The binder, a 73-residue minibinder built from three helices, covered a mostly helical surface of DarP, the dual-action ribosomal maturation protein of Gammaproteobacteria. There, two stretches of the target chain presented methionine and leucine side chains bordered by charged ones. All structures and binding effects described here were predictions from computer-built interfaces, not measurements.

Target sequence: MSDADTPGQPQEELPSKSQAKREMQDLRELAAALAALPEERIHQLPASSALIEGLLEVRHLPDGDPRRRQTLYLGRQILEEDEQALRRAVAGQTAGTPEHTRRLHMAERWRERLIHEGKPALTEFMDRYPQTDVQHLRQLIRNAARQSDSGDRNSPRRRLYRYLRERIDEGEQL

Starting binder: MLSAEERFRIFMRLASEAREIFERIWEAEERGASEEELAELARRFEAVIARLRQYEPTEENRAEMEALRALSA

Predicted structure:
Amino acid sequence: MSDADTPGQPQEELPSKSQAKREMQDLRELAAALAALPEERIHQLPASSALIEGLLEVRHLPDGDPRRRQTLYLGRQILEEDEQALRRAVAGQTAGTPEHTRRLHMAERWRERLIHEGKPALTEFMDRYPQTDVQHLRQLIRNAARQSDSGDRNSPRRRLYRYLRERIDEGEQL
Amino acid sequence: MLSAEERFRIFMRLASEAREIFERIWEAEERGASEEELAELARRFEAVIARLRQYEPTEENRAEMEALRALSA
Repeated sequence: MSDADTPGQPQEELPSKSQAKREMQDLRELAAALAALPEERIHQLPASSALIEGLLEVRHLPDGDPRRRQTLYLGRQILEEDEQALRRAVAGQTAGTPEHTRRLHMAERWRERLIHEGKPALTEFMDRYPQTDVQHLRQLIRNAARQSDSGDRNSPRRRLYRYLRERIDEGEQL
Repeated sequence: MLSAEERFRIFMRLASEAREIFERIWEAEERGASEEELAELARRFEAVIARLRQYEPTEENRAEMEALRALSA
């Protein structure tokens, strides 16, 4: 006569695989919750640019398997992030994010603007960060704009990003 | 004891390992792998996750680890 409810028995029949699946689903659900935030808050997350871009992109995938598959992929990406900070952002602590997170996003946005908008963006950047070596910056922008060299850890786009971060960090601390 | 740089390196190595196991579990489920294979992968995943969580950013080093993470972008 089996006990209809065995609450006291250890869950030997729910092995490690059930726990792992639950953790994987939890990461996927976190990615989905992050993607459901207002777009402005996604931009302010304390997260890598790769995760933020992926969250913004997944919002535009069709419902069903494409979105589910991409969301699981983003859940995997969270393993490299500050998971606790992301969970706080979802739980209603706003991503009214520390000043440093704002600066991370500024560098990413400036990189894309400098590559795609050209002179107007360069002029605006130099107005805001006048200590910038403009000839060096122009060279970095040209190298990044030429580019199909993704996949290189020292890619021109990463070099441009790092230089912009240094200029922004230096200029904003004053 | 560990500097933020040493902690970040260990965190990223464990995170990479966890991501690989995550992908292997996903692939194994799609192909209908045996319960023995899935349980083994699950045990490895849980072990790596437990270690990974020991190296999560702390209140004291979060800003420095975030800066290191951004440099890898």

The binder's first helix lay across target Met24, Leu27, Leu72 and the stretch from Arg76 to Glu80. Its second met the region from target Ser16 to Met24, and its third reached the loop at target Glu81 and Asp82. Each candidate was compared with its parent, the best design up to that point.

## Candidate 1: Phe22Ile

Phe22Ile altered a first-helix residue that packed against target Met24, Leu27, Leu72 and Arg76. The binder ended up with far worse predicted binding, and the mutation was dropped. No reliable pose emerged. Isoleucine is hydrophobic too, but its shorter, branched side chain probably could not fill the space the ring had occupied.

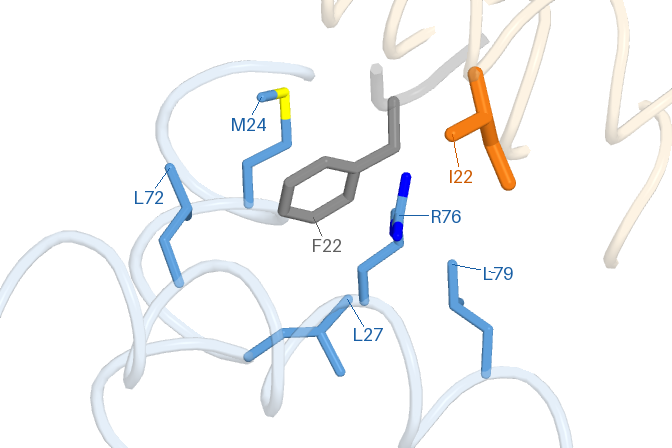
Phe22Ile overlaid on the parent's pose near target Met24, Leu27, Leu72 and Arg76, with the old side chain gray, the new one orange and target residues blue. In every panel, a dashed line is a polar contact in that particular model; a bond that most other predictions lack is treated as absent in the text.

## Candidate 2: Phe22Asp and Glu56His

Phe22Asp changed the same ring, while Glu56His replaced a binder loop residue lying near the like-charged target Glu83. The computed verdict was strongly unfavorable, and the parent stayed. The complex could not be modelled with confidence. Burying a carboxylate among methionine and leucines would be costly, although the two mutations were not separated.

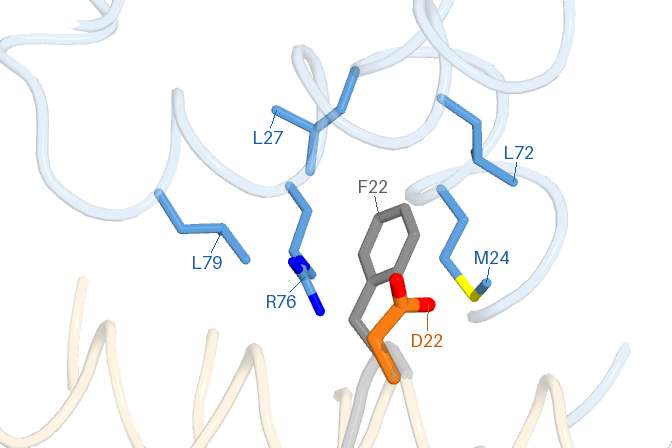
Phe22Asp overlaid on the parent's pose beside target Met24, Leu27, Leu72 and Arg76.

## Candidate 3: Ala18Gly and Glu66Val

Ala18Gly, in the first helix, and Glu66Val, in the third, changed residues that only grazed target Leu79 and Thr101, respectively. The pair produced much weaker predicted binding and was discarded. No dependable placement was found, and such faint contacts did not explain the loss. Glycine and valine both suit helices less well than the residues they replaced, which may have mattered.

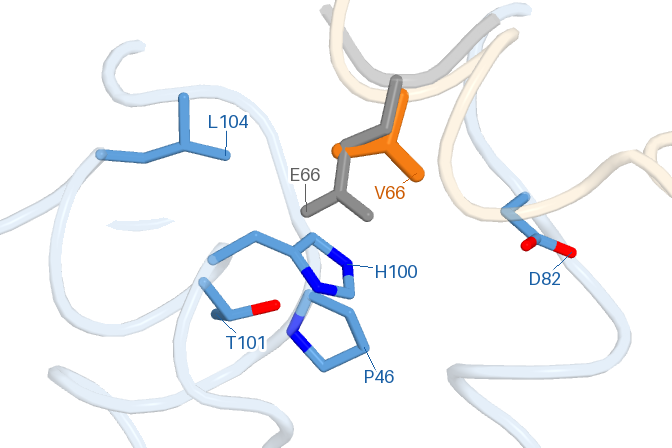
Glu66Val overlaid on the parent's pose near target His100, Thr101 and Leu104.

## Candidate 4: Glu66Ser

Glu66Ser alone shortened the side chain that brushed target Thr101 and removed its charge. The binder was predicted to bind better, and this candidate became the parent. Ser66 made no lasting contact with the target, so the contacts offered no clear reason for the gain.

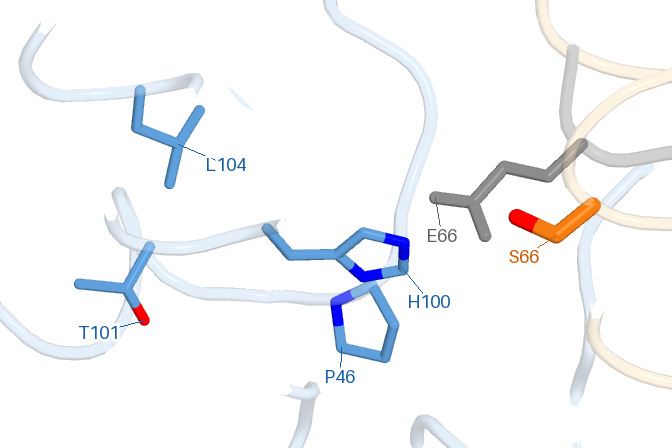
Glu66Ser with target His100, Thr101 and Leu104.

## Candidate 5: Ala42Gln and Glu46Asp

Ala42Gln and Glu46Asp both lay in the second helix. Ala42 rested on target Lys17. Glu46 packed against target Ser16, Gln19 and Ala20, hydrogen-bonded to the Ala20 backbone, and sat near the like-charged Glu23. The modelled verdict was heavily against the pair, and neither was kept. The binder had no convincing pose. Glutamine may have crowded a close approach, or aspartate may have kept the repulsion while losing the reach for the hydrogen bond.

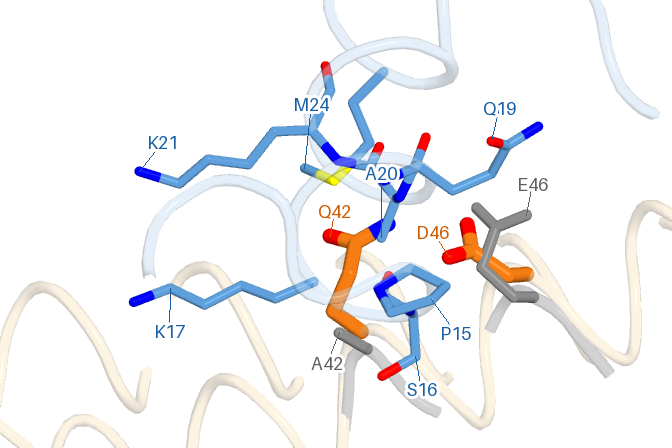
Ala42Gln and Glu46Asp overlaid on the parent's pose near target Ser16, Lys17, Gln19 and Ala20.

## Candidate 6: Arg19His and Ala42Val

Arg19His was combined with Ala42Val, again beside target Lys17. Arg19, in the first helix, formed a salt bridge with target Glu80, hydrogen-bonded to Gln77, and packed against Leu79 and the like-charged Arg76. The result was far weaker computed binding, leaving the parent in place. The pose became uncertain. Histidine, shorter and mostly neutral, was unlikely to sustain the salt bridge, though valine's bulk could also have contributed.

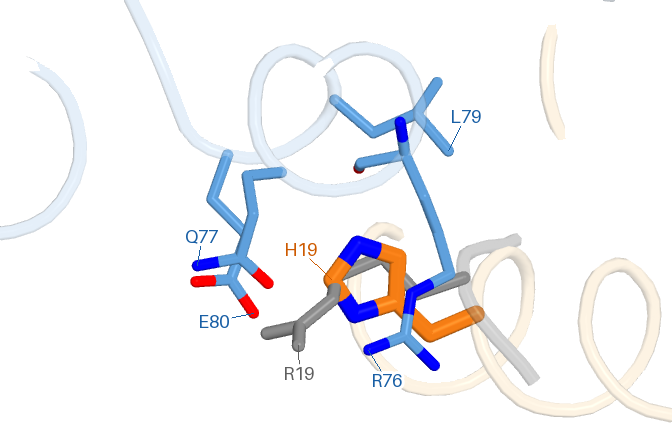
Arg19His overlaid on the parent's pose beside target Arg76, Gln77, Leu79 and Glu80.

## Candidate 7: Glu35Leu and Arg69Leu

Glu35Leu replaced the second helix's salt-bridge partner for target Lys17. Arg69Leu replaced a third-helix residue that hydrogen-bonded to the backbone of target Glu80 and packed on Glu81. The binder came out much worse in predicted binding, and both were dropped. No trustworthy complex was obtained. A leucine side chain can supply neither polar interaction, so either loss might have been responsible.

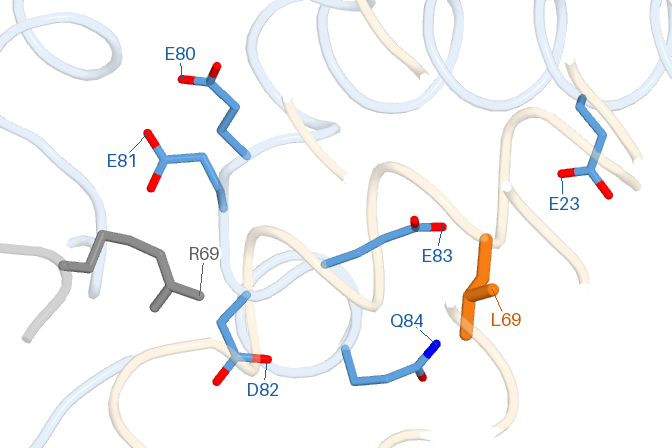
Arg69Leu overlaid on the parent's pose near target Glu80, Glu81 and Asp82.

## Candidate 8: Phe11Arg

Phe11Arg placed a positive charge where a first-helix ring had packed against target Glu80. The predicted verdict was sharply unfavorable, and the parent was retained. The binder's position could not be established. Although arginine might seem a natural partner for glutamate, the ring's packing, against the target or within the binder, apparently mattered more.

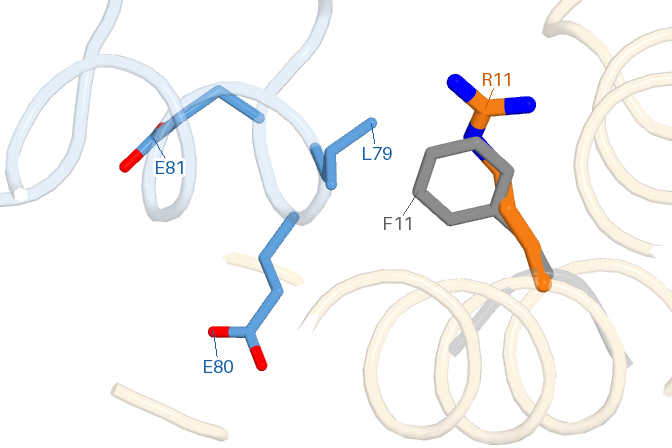
Phe11Arg with target Leu79, Glu80 and Glu81.

## Candidate 9: Arg19Met and Glu56Arg

Arg19Met removed the charge paired with target Glu80, and Glu56Arg reversed the one near target Glu83. Together they produced much weaker modelled binding and were set aside. No confident arrangement resulted. Methionine kept a long side chain but could not form a salt bridge, and any attraction gained at position 56 seemingly failed to compensate. Neither mutation was tested alone.

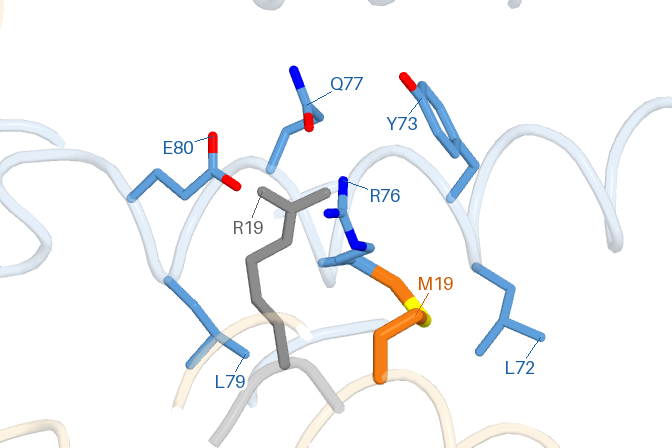
Arg19Met with target Arg76, Gln77, Leu79 and Glu80.

## Candidate 10: Phe22Leu and Arg69Glu

Phe22Leu changed the ring on the target's methionine and leucine patch, while Arg69Glu changed the binder's hydrogen-bond donor to the target Glu80 backbone. The binder was expected to bind far worse, so the parent stood. Again the pose was unresolved. Leucine may have underfilled the patch, and glutamate would have brought negative charge to an already acidic stretch.

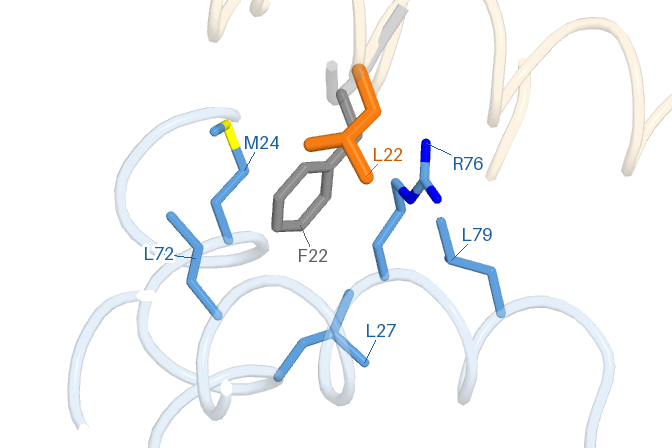
Phe22Leu overlaid on the parent's pose beside target Met24, Leu27, Leu72 and Arg76.

## Candidate 11: Glu46Pro and Leu71Lys

Glu46Pro replaced the residue that hydrogen-bonded to target Ala20 and lay near target Glu23. Leu71Lys changed a third-helix position with no persistent target contact. The computed verdict was favorable, and both mutations joined Glu66Ser in the new parent.

Pro46 still packed against target Ser16, Gln19 and Ala20, giving up the hydrogen bond but also the repulsion from Glu23. Lys71 made no stable contact. Elsewhere, binder Phe22 gained packing on target Gly75, and binder Glu56 was no longer close to target Glu83. Relief of like-charge repulsion plausibly outweighed proline's usual cost in a helix, but the credit could not be divided between the mutations.

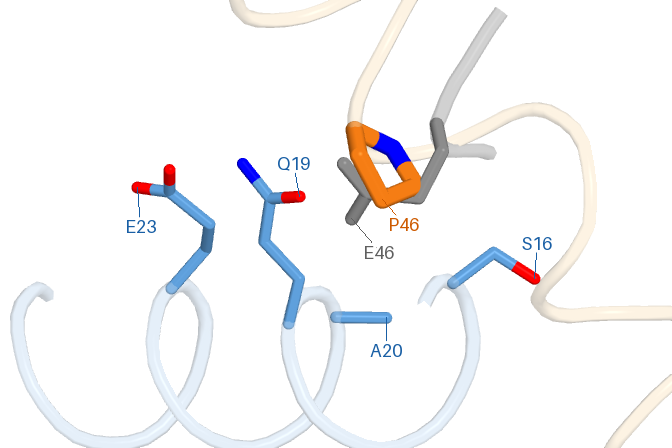
Glu46Pro with target Ser16, Gln19, Ala20 and Glu23.

## Candidate 12: Phe22Glu

Phe22Glu altered a ring that now touched target Met24, Leu27, Leu72, Gly75, Arg76 and Leu79. It produced far weaker predicted binding and was not kept. No credible pose remained. Even with Arg76 nearby, a charged side chain was probably a poor substitute on this largely nonpolar surface.

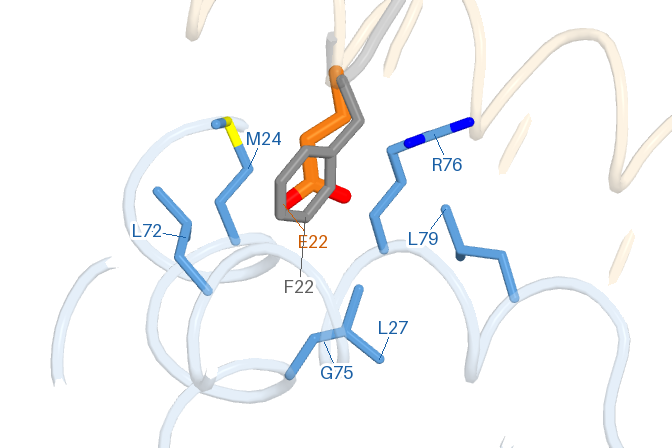
Phe22Glu overlaid on the parent's pose among target Met24, Leu27, Leu72, Gly75, Arg76 and Leu79.

## Candidate 13: Arg19Glu and Ala42Arg

Arg19Glu reversed the charge bridging to target Glu80, and Ala42Arg enlarged the residue resting on target Lys17. The binder ended up much worse in modelled binding, and the parent was unchanged. The complex was poorly defined. Each mutation could have set like charges together, at Glu80 and Lys17 respectively, although glutamate might have suited target Arg76.

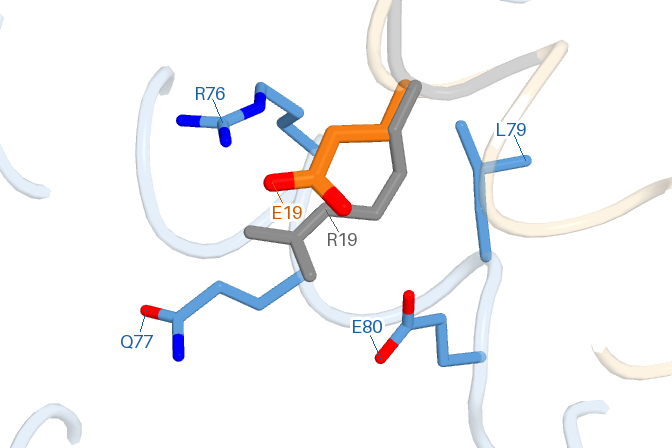
Arg19Glu overlaid on the parent's pose beside target Arg76, Leu79 and Glu80.

## Candidate 14: Phe22Tyr and Trp26Arg

Phe22Tyr added a hydroxyl to the ring on the nonpolar patch, and Trp26Arg replaced a first-helix residue packed on target Leu72. The predicted verdict was unfavorable, though less severely than for the other position 22 variants, and the pair was dropped.

Tyr22 kept most of the packing and hydrogen-bonded to target Arg28 and the Leu72 backbone, while Arg26 merely skimmed Arg28. Binder Glu29 gained a salt bridge to Arg28 and binder Leu52 touched target Leu79, but binder Glu56 again neared target Glu83. Neither mutated residue packed on Leu72, a loss that may have outweighed the new polar bonds.

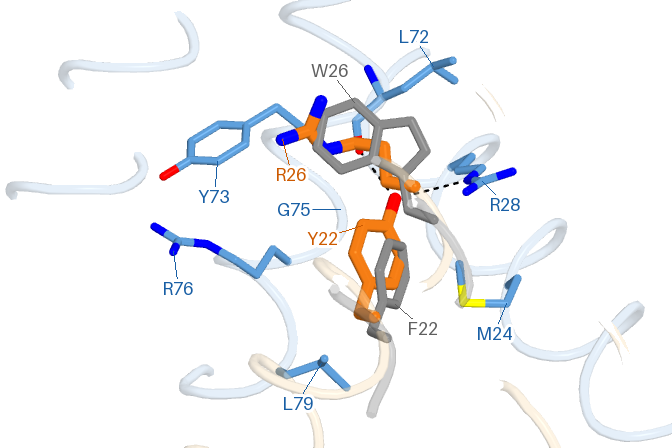
Phe22Tyr and Trp26Arg with target Met24, Arg28, Leu72, Arg76 and Leu79.

## Candidate 15: Ala18Phe

Ala18Phe enlarged a small residue that by now packed on target Leu79. It produced much weaker computed binding and was discarded. Phe18 reached target Leu27, Arg76 and Leu79, and binder Leu52 also met Leu79. However, binder Met12 lost target Glu80, Arg19 lost Leu79 and Phe22 lost Leu27, while binder Glu56 drew close to target Glu83. The added ring probably displaced neighbors that already fitted well.

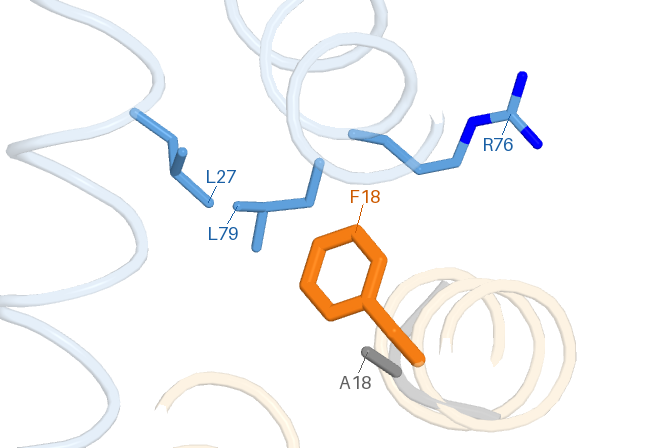
Ala18Phe with target Leu27, Arg76 and Leu79.

## What the target favored

The best design was candidate 11, carrying Glu46Pro, Glu66Ser and Leu71Lys. It had a confidently modelled interface and was predicted to bind far better than the starting binder.

Final binder: MLSAEERFRIFMRLASEAREIFERIWEAEERGASEEELAELARRFPAVIARLRQYEPTEENRAEMSALRAKSA

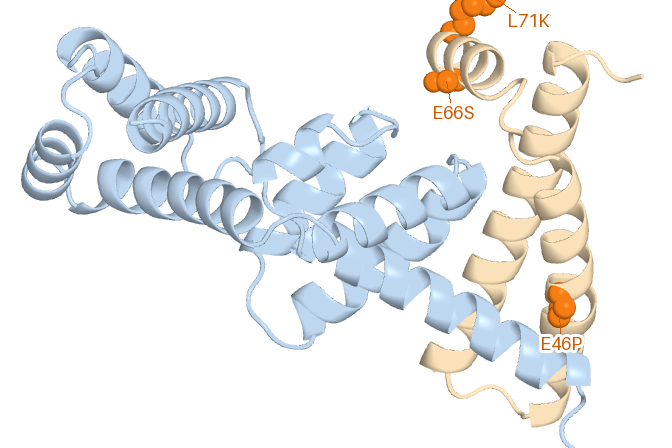
The final complex, with the target pale blue, the binder pale orange and the mutated side chains as orange spheres.

The predictions favored an aromatic ring at binder position 22, best as phenylalanine, on the patch around target Met24, Leu27 and Leu72. They also favored keeping Phe11 against target Glu80 and, less certainly, Trp26 on Leu72. Alanine was preferred at binder position 18, and apparently at 42.

Around this core, the modelled interface paired opposite charges: binder Arg19 with target Glu80, Glu23 with Arg76, Glu30 with Arg69, Glu35 with Lys17, Arg53 with Glu23 and Glu83, and Arg62 with Asp82. Binder Arg69 also held the target Glu80 backbone. Support for Arg19, Glu35 and Arg69 came only from paired mutations, and the other charged residues were never varied.

The predictions favored serine at binder position 66 and, together with Lys71, a compact, uncharged proline at 46. They argued against aliphatic or acidic residues at 22, bulk at 18, and loss of the polar contacts to target Glu80, and they suggested keeping acidic side chains away from target Glu23 and Glu83.